Nanobody Side Chains at a Helical Face of a DUF5333 Protein

A phenylalanine on one helix of the target, a DUF5333 domain-containing protein from Rhodobacterales, is touched by all three CDRs of the starting nanobody. Around it lie other hydrophobic side chains and several lysines and arginines. All structures and outcomes described here are computed, and none has been measured in the laboratory.

Target sequence: MFRLTQIALALSLTVTAGMAQALPPLGDNPRVRAEFLSAAVGDEIRKNCPTISARFFRVMARAKELEDYALSLGYTKDDITRMRKDPANKAELKRLRDTYLAQNGVTPGDAESYCRLGLAEIEKNSLTGWLLRAN

Starting nanobody: QVQLVETGGGSVQAGDSLTLSCAASERPTSNNTLGWYRQVPGKEREPVAALQVINDSTNYADSVEGRFTISRDNAKNTMYLRMSSLKPEDTAVYYCAAHVPDTLPWWETYWGQGTQVTVSS

A model of the two together, with the target as the first chain:
């Protein structure tokens, strides 16, 4: 009844299940990191440039798409919450955001430098710029 | 934890106006975004209107733009949704929300319990 082929299929299923248990930390996912960075840069721009605001419903739609992406990879909503609230992930995102801002000519306390970056991002239609609106 | 309570829902006729109120337990900070959402049974909750506290910038869903106005009264910690020219398609449970930044870009969202709006032909 149980032939070598059935035993091999059972072993294959076991290996597949074992591989599914070893999901990498969601905070290391390249798409998650890139999209978080874009949103964090955009949020800093809208807070410091009075003539730029967020396209908030685009922000929400993109966050939903990213959540669905994580779910499609096998992460749970609890995994997503844990990744968001991890102090190490928060600190790294802030460092990456501040590095990007500095590399692109932003000076803390100088609203005009934030506005220049925001307008440049909008003009080139980067993900950051797609989330923003100039007034 | 921000607590939100909606009032002002009810049954009205098409073409009528209705104003929803949302009382908040805490004064919003400049980084917050305030919002109204609605949900029809069997569908996902959808955005209706949002207001960015820092400069009162607003966003509206296409289906309500020109008919609905989001506003706030900072002294009362209250947000409003003024709905005019109501249509049967506006029938839903309406929720207010406060989007409070935690670690960007992920916002903590606090929801009210919801208030029913029913628009009859």
């Amino acid at each position: 009844m149980f032939r070598l082929t059935q035993i091999a299929l059972a072993l294959s299923l076991t290996v597949t299940a074992g591989m599914a248990q070893a999901l990498p930390p969601l905070g290391d996912n390249p798409r998650v990191r890139a999209e978080f960075l874009s949103a964090a840069v955009g949020d800093e721009i809208r807070k410091n440039c009075p003539t730029i605001s967020a396209r908030f419903f685009r922000v929400m739609a993109r966050a939903k798409e990213l959540e669905d992406y994580a779910l499609s990879l096998g992460y749970t909503k609890d995994d997503i919450t844990r990744m968001r609230k991890d102090p190490a992930n928060k600190a790294e995102l802030k460092r990456l955001r501040d590095t990007y801002l500095a590399q692109n000519g932003v000076t803390p306390g100088d609203a005009e430098s934030y506005c220049r970056l925001g307008l440049a991002e909008i003009e080139k239609n980067s993900l950051t710029g797609w989330l923003l609106r100039a007034n | 934890q921000v607590q939100l309570v909606e009032t002002g829902g009810g049954s009205v006729q098409a073409g009528d106006s209705l104003t929803l109120s949302c009382a908040a337990s805490e004064r919003p900070t400049s980084n917050n975004t305030l919002g109204w959402y609605r949900q029809v049974p069997g569908k996902e909750r959808e955005p209706v209107a949002a207001l960015q506290v820092i400069n009162d910038s607003t966003n509206y869903a296409d289906s309500v733009e020109g008919r609905f106005t989001i506003s706030r009264d900072n002294a009362k910690n209250t947000m409003y949704l003024r709905m005019s020219s109501l249509k049967p398609e506006d029938t839903a449970v309406y929720y207010c929300a406060a989007h409070v930044p935690d670690t960007l870009p992920w916002w903590e969202t606090y929801w009210g319990q919801g208030t029913q709006v029913t628009v009859s032909s």

Numbering runs sequentially along each chain, without an antibody scheme. Swapped residues belong to the nanobody, and the residues they contact belong to the target, whose central phenylalanine is F56. Each variant is built on, and compared with, the current lead.

(1) T103→D + L104→Y alters CDR3, where threonine hydrogen-bonds to K90 and leucine rests on D43. Predicted binding is essentially unchanged, so the starting design stays. The tyrosine adds A40, and the aspartate forms a salt bridge with K90 while the nanobody's D102 switches from K90 to K85. The charge pairs may simply have been redistributed.

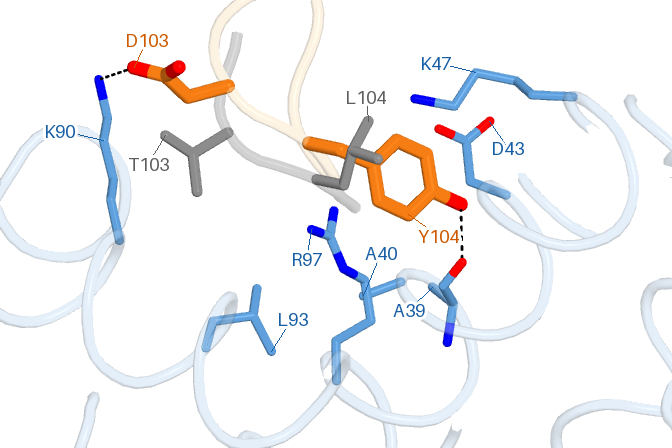
T103→D + L104→Y near target A40, D43 and K90, with old side chains gray, new ones orange and target residues blue. In every panel, a dashed line is a polar contact in that particular model; the text goes by what most predictions agree on, which may be fewer bonds.

(2) W107→F + E108→D replaces a CDR3 tryptophan lying on F56 and a glutamate paired with R84 and K85. The variant is a better predicted binder and becomes the current lead. Aspartate keeps both salt bridges, while phenylalanine touches V59 and M60 as well as F56. The smaller ring may fit this hydrophobic patch more closely, although either swap could be responsible.

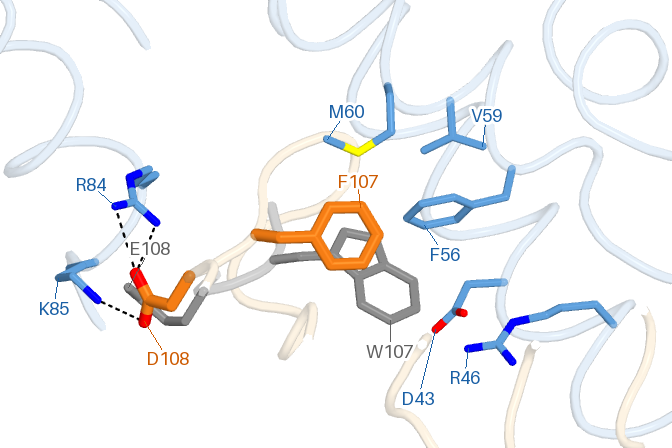
W107→F + E108→D with target F56, V59, M60, R84 and K85.

(3) D102→E + W106→S changes an aspartate that now bridges to R84, K85 and K90, and a tryptophan nestled among F36, A63, L66, E67, I80, M83 and R84. Predicted binding is reduced. Glutamate retains only K90, and serine only R84, to which it hydrogen-bonds. Lost charge pairing and lost hydrophobic burial are both plausible causes.

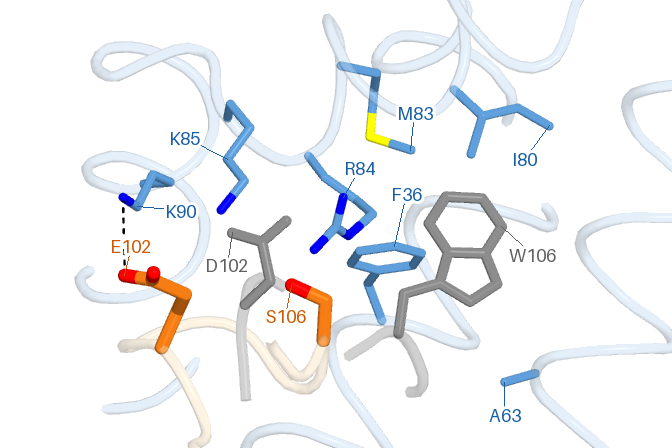
D102→E + W106→S with target F36, A63, R84, K85 and K90.

(4) W106→M alone replaces that tryptophan, which also hydrogen-bonds to the backbone of A63. The result is a poorer predicted binder. Methionine reaches just F36 and R84, suggesting that a flexible hydrophobic chain cannot stand in for the broad indole ring in this version of the loop.

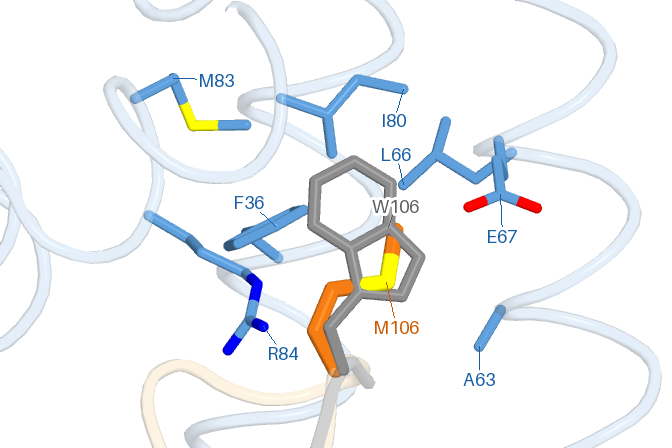
W106→M among target F36, A63, L66, I80, M83 and R84.

(5) N31→Q + P105→W + W106→E combines a swap in CDR1, where asparagine grazes R46, with replacement of the proline on F36, A39, A63 and L66 and of the buried tryptophan beside it. Predicted binding falls. Glutamine meets K47, but the new tryptophan keeps only F36 and A39, and glutamate only R84. Moving the indole one position apparently fails to restore its packing.

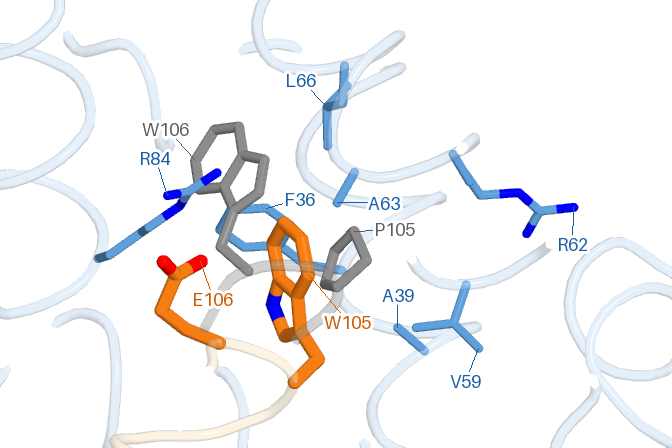
P105→W + W106→E near target F36, A39, A63, L66 and R84.

(6) P105→F changes only the proline that lies against F36, A39, A63 and L66. This variant is a poorer predicted binder. Phenylalanine keeps those partners and adds E35, R62 and L131, yet the nanobody's H99 leaves M60, and its T103 leaves F36 and the R84 backbone. A bulky ring here may displace the rest of the loop.

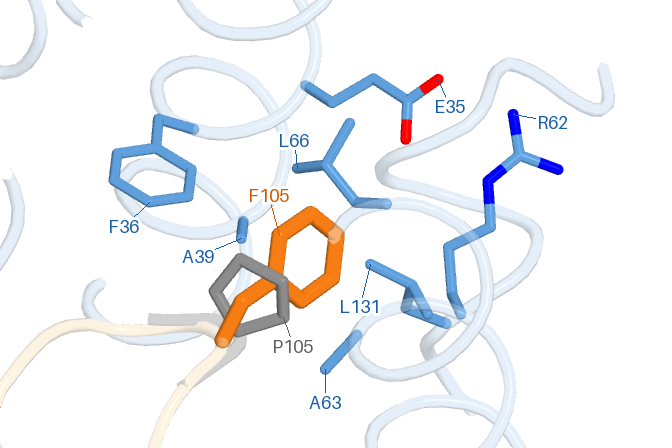
P105→F with target E35, F36, A39, R62, A63, L66 and L131.

(7) T33→V + P105→L + W106→S replaces a CDR1 threonine on F56, together with the same proline and tryptophan around F36 and A63. Predicted binding is improved, and all three swaps are carried forward. Valine stays on F56, leucine lies against E35, A39, V59, R62, A63 and L131, and serine touches F36 and hydrogen-bonds to R84. Since serine also appears in the unsuccessful variant 3, its value probably depends on context. A small neighbor may let leucine settle between the helices, though no swap is isolated.

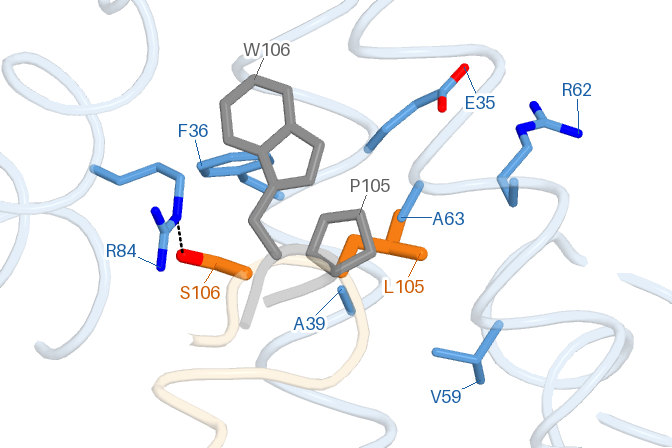
P105→L + W106→S with target E35, F36, A39, V59, R62, A63 and R84.

(8) L104→W enlarges a leucine that now sits among A39, G42, D43, R46, A54 and V59. The variant is a far poorer predicted binder. Tryptophan keeps A39 and D43 but otherwise lies toward A40 and L93. It is probably too large for the recess that leucine occupies.

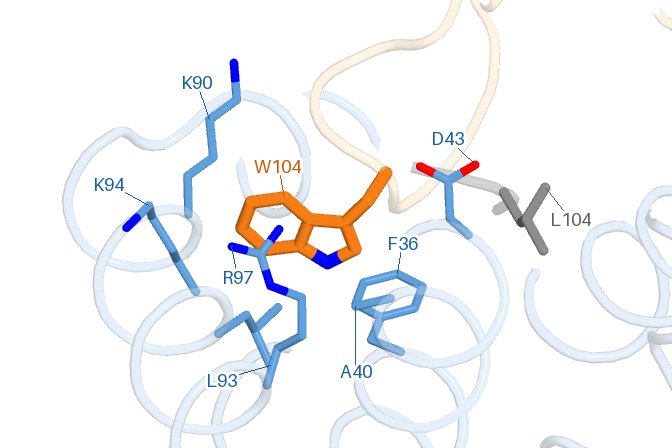
L104→W near target A40, D43 and L93, with the old binder superimposed on the new pose.

(9) P101→L replaces a CDR3 proline that only brushes R46. Predicted binding improves, making this the current lead. Leucine itself makes only glancing contact with D43, R46 and F56, while the nanobody's L104 gains L131 and loses A54. These contacts explain little; removing proline's backbone constraint may help the loop to seat.

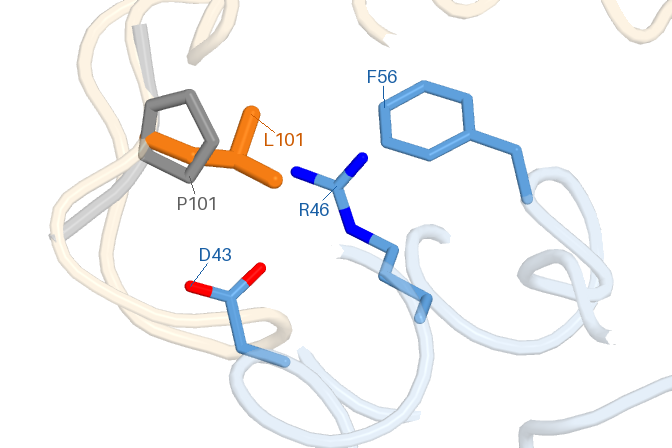
P101→L beside target D43, R46 and F56.

(10) I54→V + D108→G shortens a CDR2 isoleucine resting on K47 and removes the carboxylate paired with R84 and K85. A poorer predicted binder results. Valine still meets K47, whereas glycine has no lasting partner, and the nanobody's S106 loses its hydrogen bond to R84. The missing salt bridges seem the likelier cause.

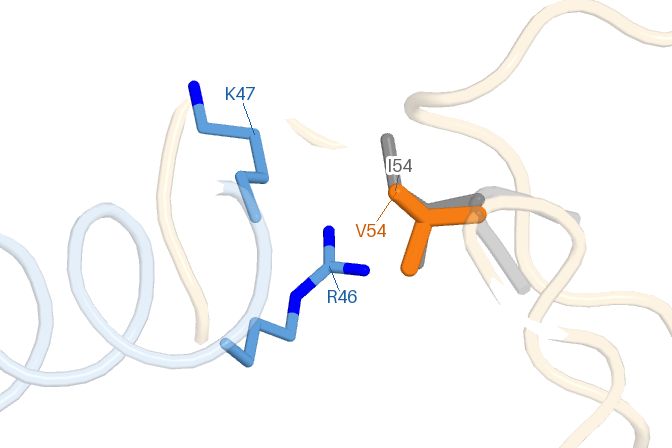
I54→V beside target R46 and K47.

(11) S106→K + F107→L exchanges the serine at F36 and R84 and the phenylalanine now on M60 and A63. Predicted binding is reduced. Lysine keeps both partners and hydrogen-bonds to the R84 backbone, while leucine touches F56 and M60. Placing a positive charge beside arginine may be costly, as may losing the aromatic ring.

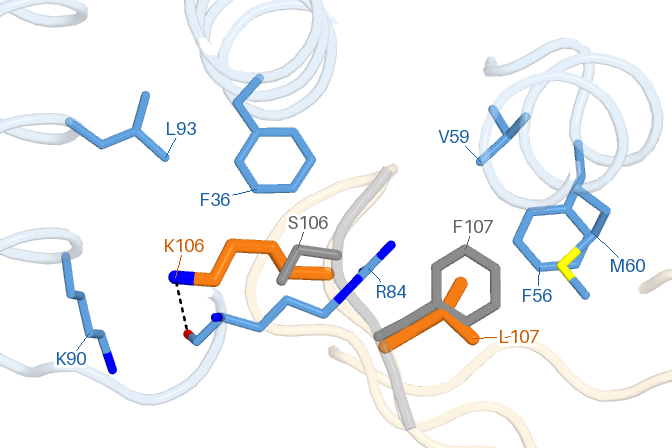
S106→K + F107→L with target F36, F56, M60 and R84.

(12) L101→F + S106→T enlarges both the leucine skimming D43, R46 and F56 and the serine bonded to R84. The pair gives a poorer predicted binder. Phenylalanine settles on F56 and V59, but threonine lacks the hydrogen bond, and the nanobody's Y37 and A50 lose M60 and F57 respectively. The new ring contact may come at the expense of neighboring packing.

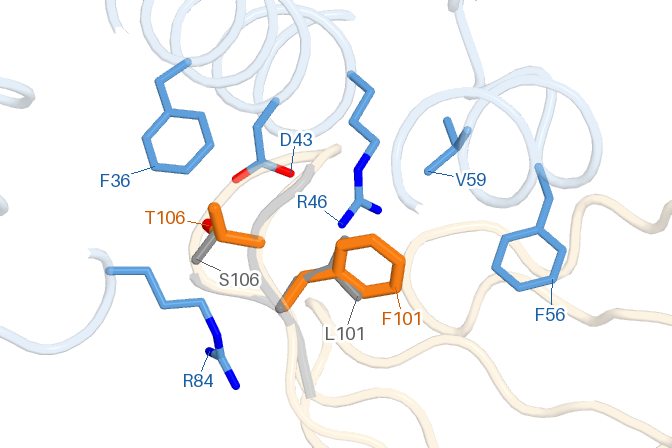
L101→F + S106→T with target F36, F56, V59 and R84.

(13) T103→R + L105→I + D108→W alters the threonine now on A39 and A40, the leucine spanning E35, A39, V59, R62 and A63, and the aspartate at R84 and K85. Predicted binding declines. Arginine bonds to the R84 backbone but approaches the like-charged K90, isoleucine touches only F36 and A39, and tryptophan finds no stable contact. Repulsion, thinner packing and lost salt bridges could each contribute.

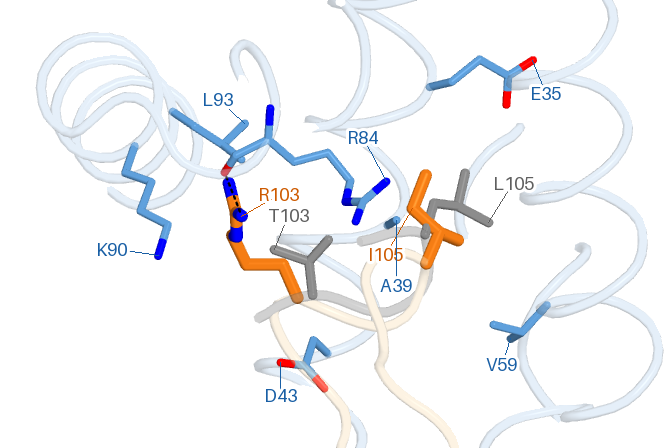
T103→R + L105→I near target E35, A39, V59, R84 and K90.

(14) H99→A + L101→I + L104→F changes the CDR3 histidine on F56 and M60, the loosely engaged leucine at 101, and the recessed leucine at 104. Predicted binding is greatly reduced. Alanine scarcely reaches F56, isoleucine rests on it, and phenylalanine adds A54 and L132 to leucine's partners. The loss of histidine's packing or crowding at 104 may outweigh these additions.

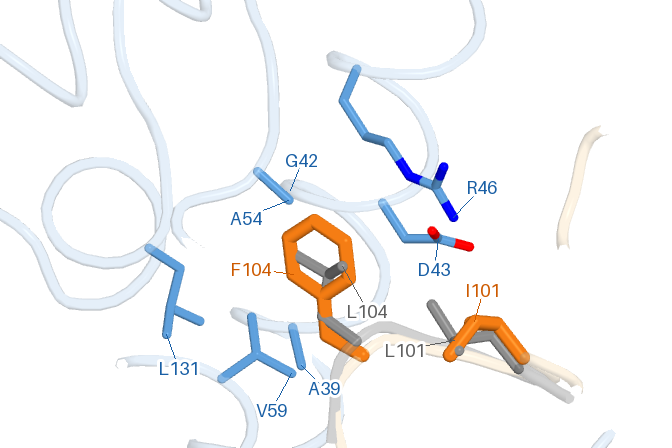
L101→I + L104→F with target A39, G42, D43, R46, V59 and L131.

(15) I54→Y + T58→D + T103→R replaces the isoleucine on K47, a CDR2 threonine whose backbone bonds to R133, and the threonine on A39 and A40. This is a poorer predicted binder. Tyrosine adds a hydrogen bond to the K47 backbone, aspartate preserves the R133 bond, and arginine lies on A40 and L93. The contacts give no clear cause, although arginine at 103 again accompanies a decline.

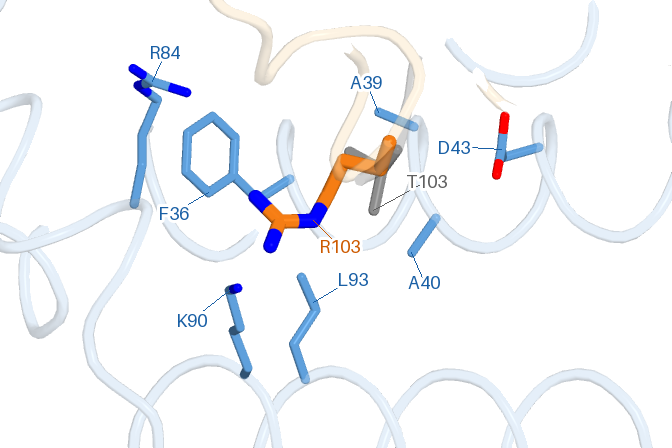
T103→R near target A39, A40, K90 and L93.

(16) S57→R + T103→S + L104→V changes a CDR2 serine hydrogen-bonded to S53, the threonine on A39 and A40, and the leucine in the recess. Predicted binding drops sharply. Arginine touches S53 and N135 without the hydrogen bond, serine shifts to D43, and valine loses G42, R46 and L131. Valine may be too short to fill the recess, though the other swaps could share the cost.

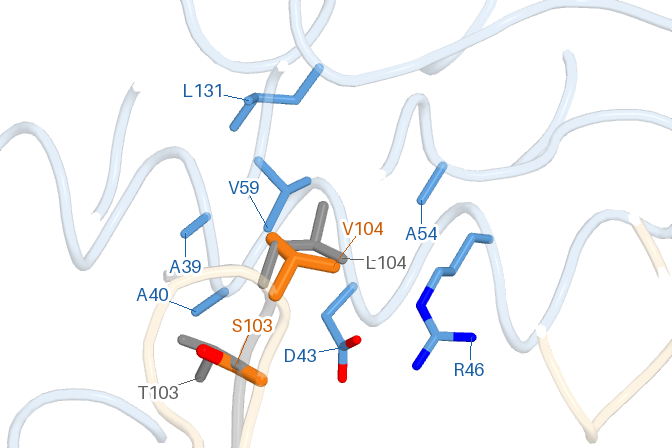
T103→S + L104→V with target A39, A40, D43, R46, V59 and L131.

The best design overall is variant 9, carrying T33→V + P101→L + P105→L + W106→S + W107→F + E108→D. It is a far better predicted binder than the starting nanobody, and its interface is modelled with confidence.

Final nanobody: QVQLVETGGGSVQAGDSLTLSCAASERPTSNNVLGWYRQVPGKEREPVAALQVINDSTNYADSVEGRFTISRDNAKNTMYLRMSSLKPEDTAVYYCAAHVLDTLLSFDTYWGQGTQVTVSS

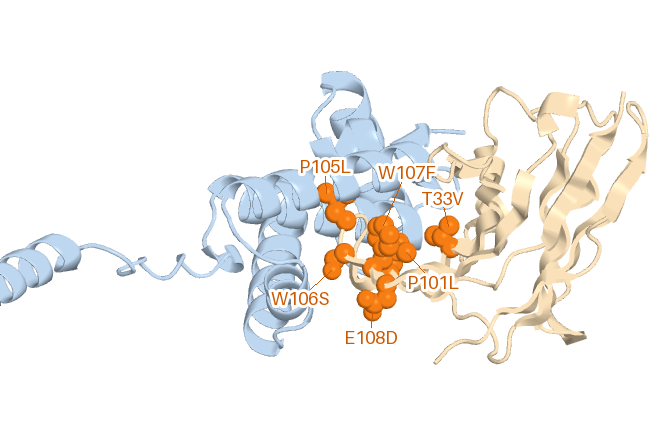
The final complex, with the target pale blue, the nanobody pale orange and side chains that differ from the start as orange spheres.

The predictions favor a binder that covers target F56, F57 and M60, here using nanobody V33, Y37, P47, A50, N59, H99 and F107, while CDR2 hydrogen-bonds to target S53, A54 and R133. In CDR3 they favor leucine at 104, in the recess by target G42 and V59, and at 105, against target R62 and A63. Leucine is also preferred to proline at 101. Position 106 depends on context, with tryptophan favored in the loop that retains proline at 105 and serine in the loop with leucine there. Acidic side chains at 102 and 108 complement target K90, R84 and K85.

The swaps to avoid, on these predictions, are aromatic rings at 105, larger or smaller residues at 104 once leucine is seated, positive charge at 103 or 106, and loss of the acid at 108, although most were seen only in combination. A close fit appears to matter more than a wider spread of contacts.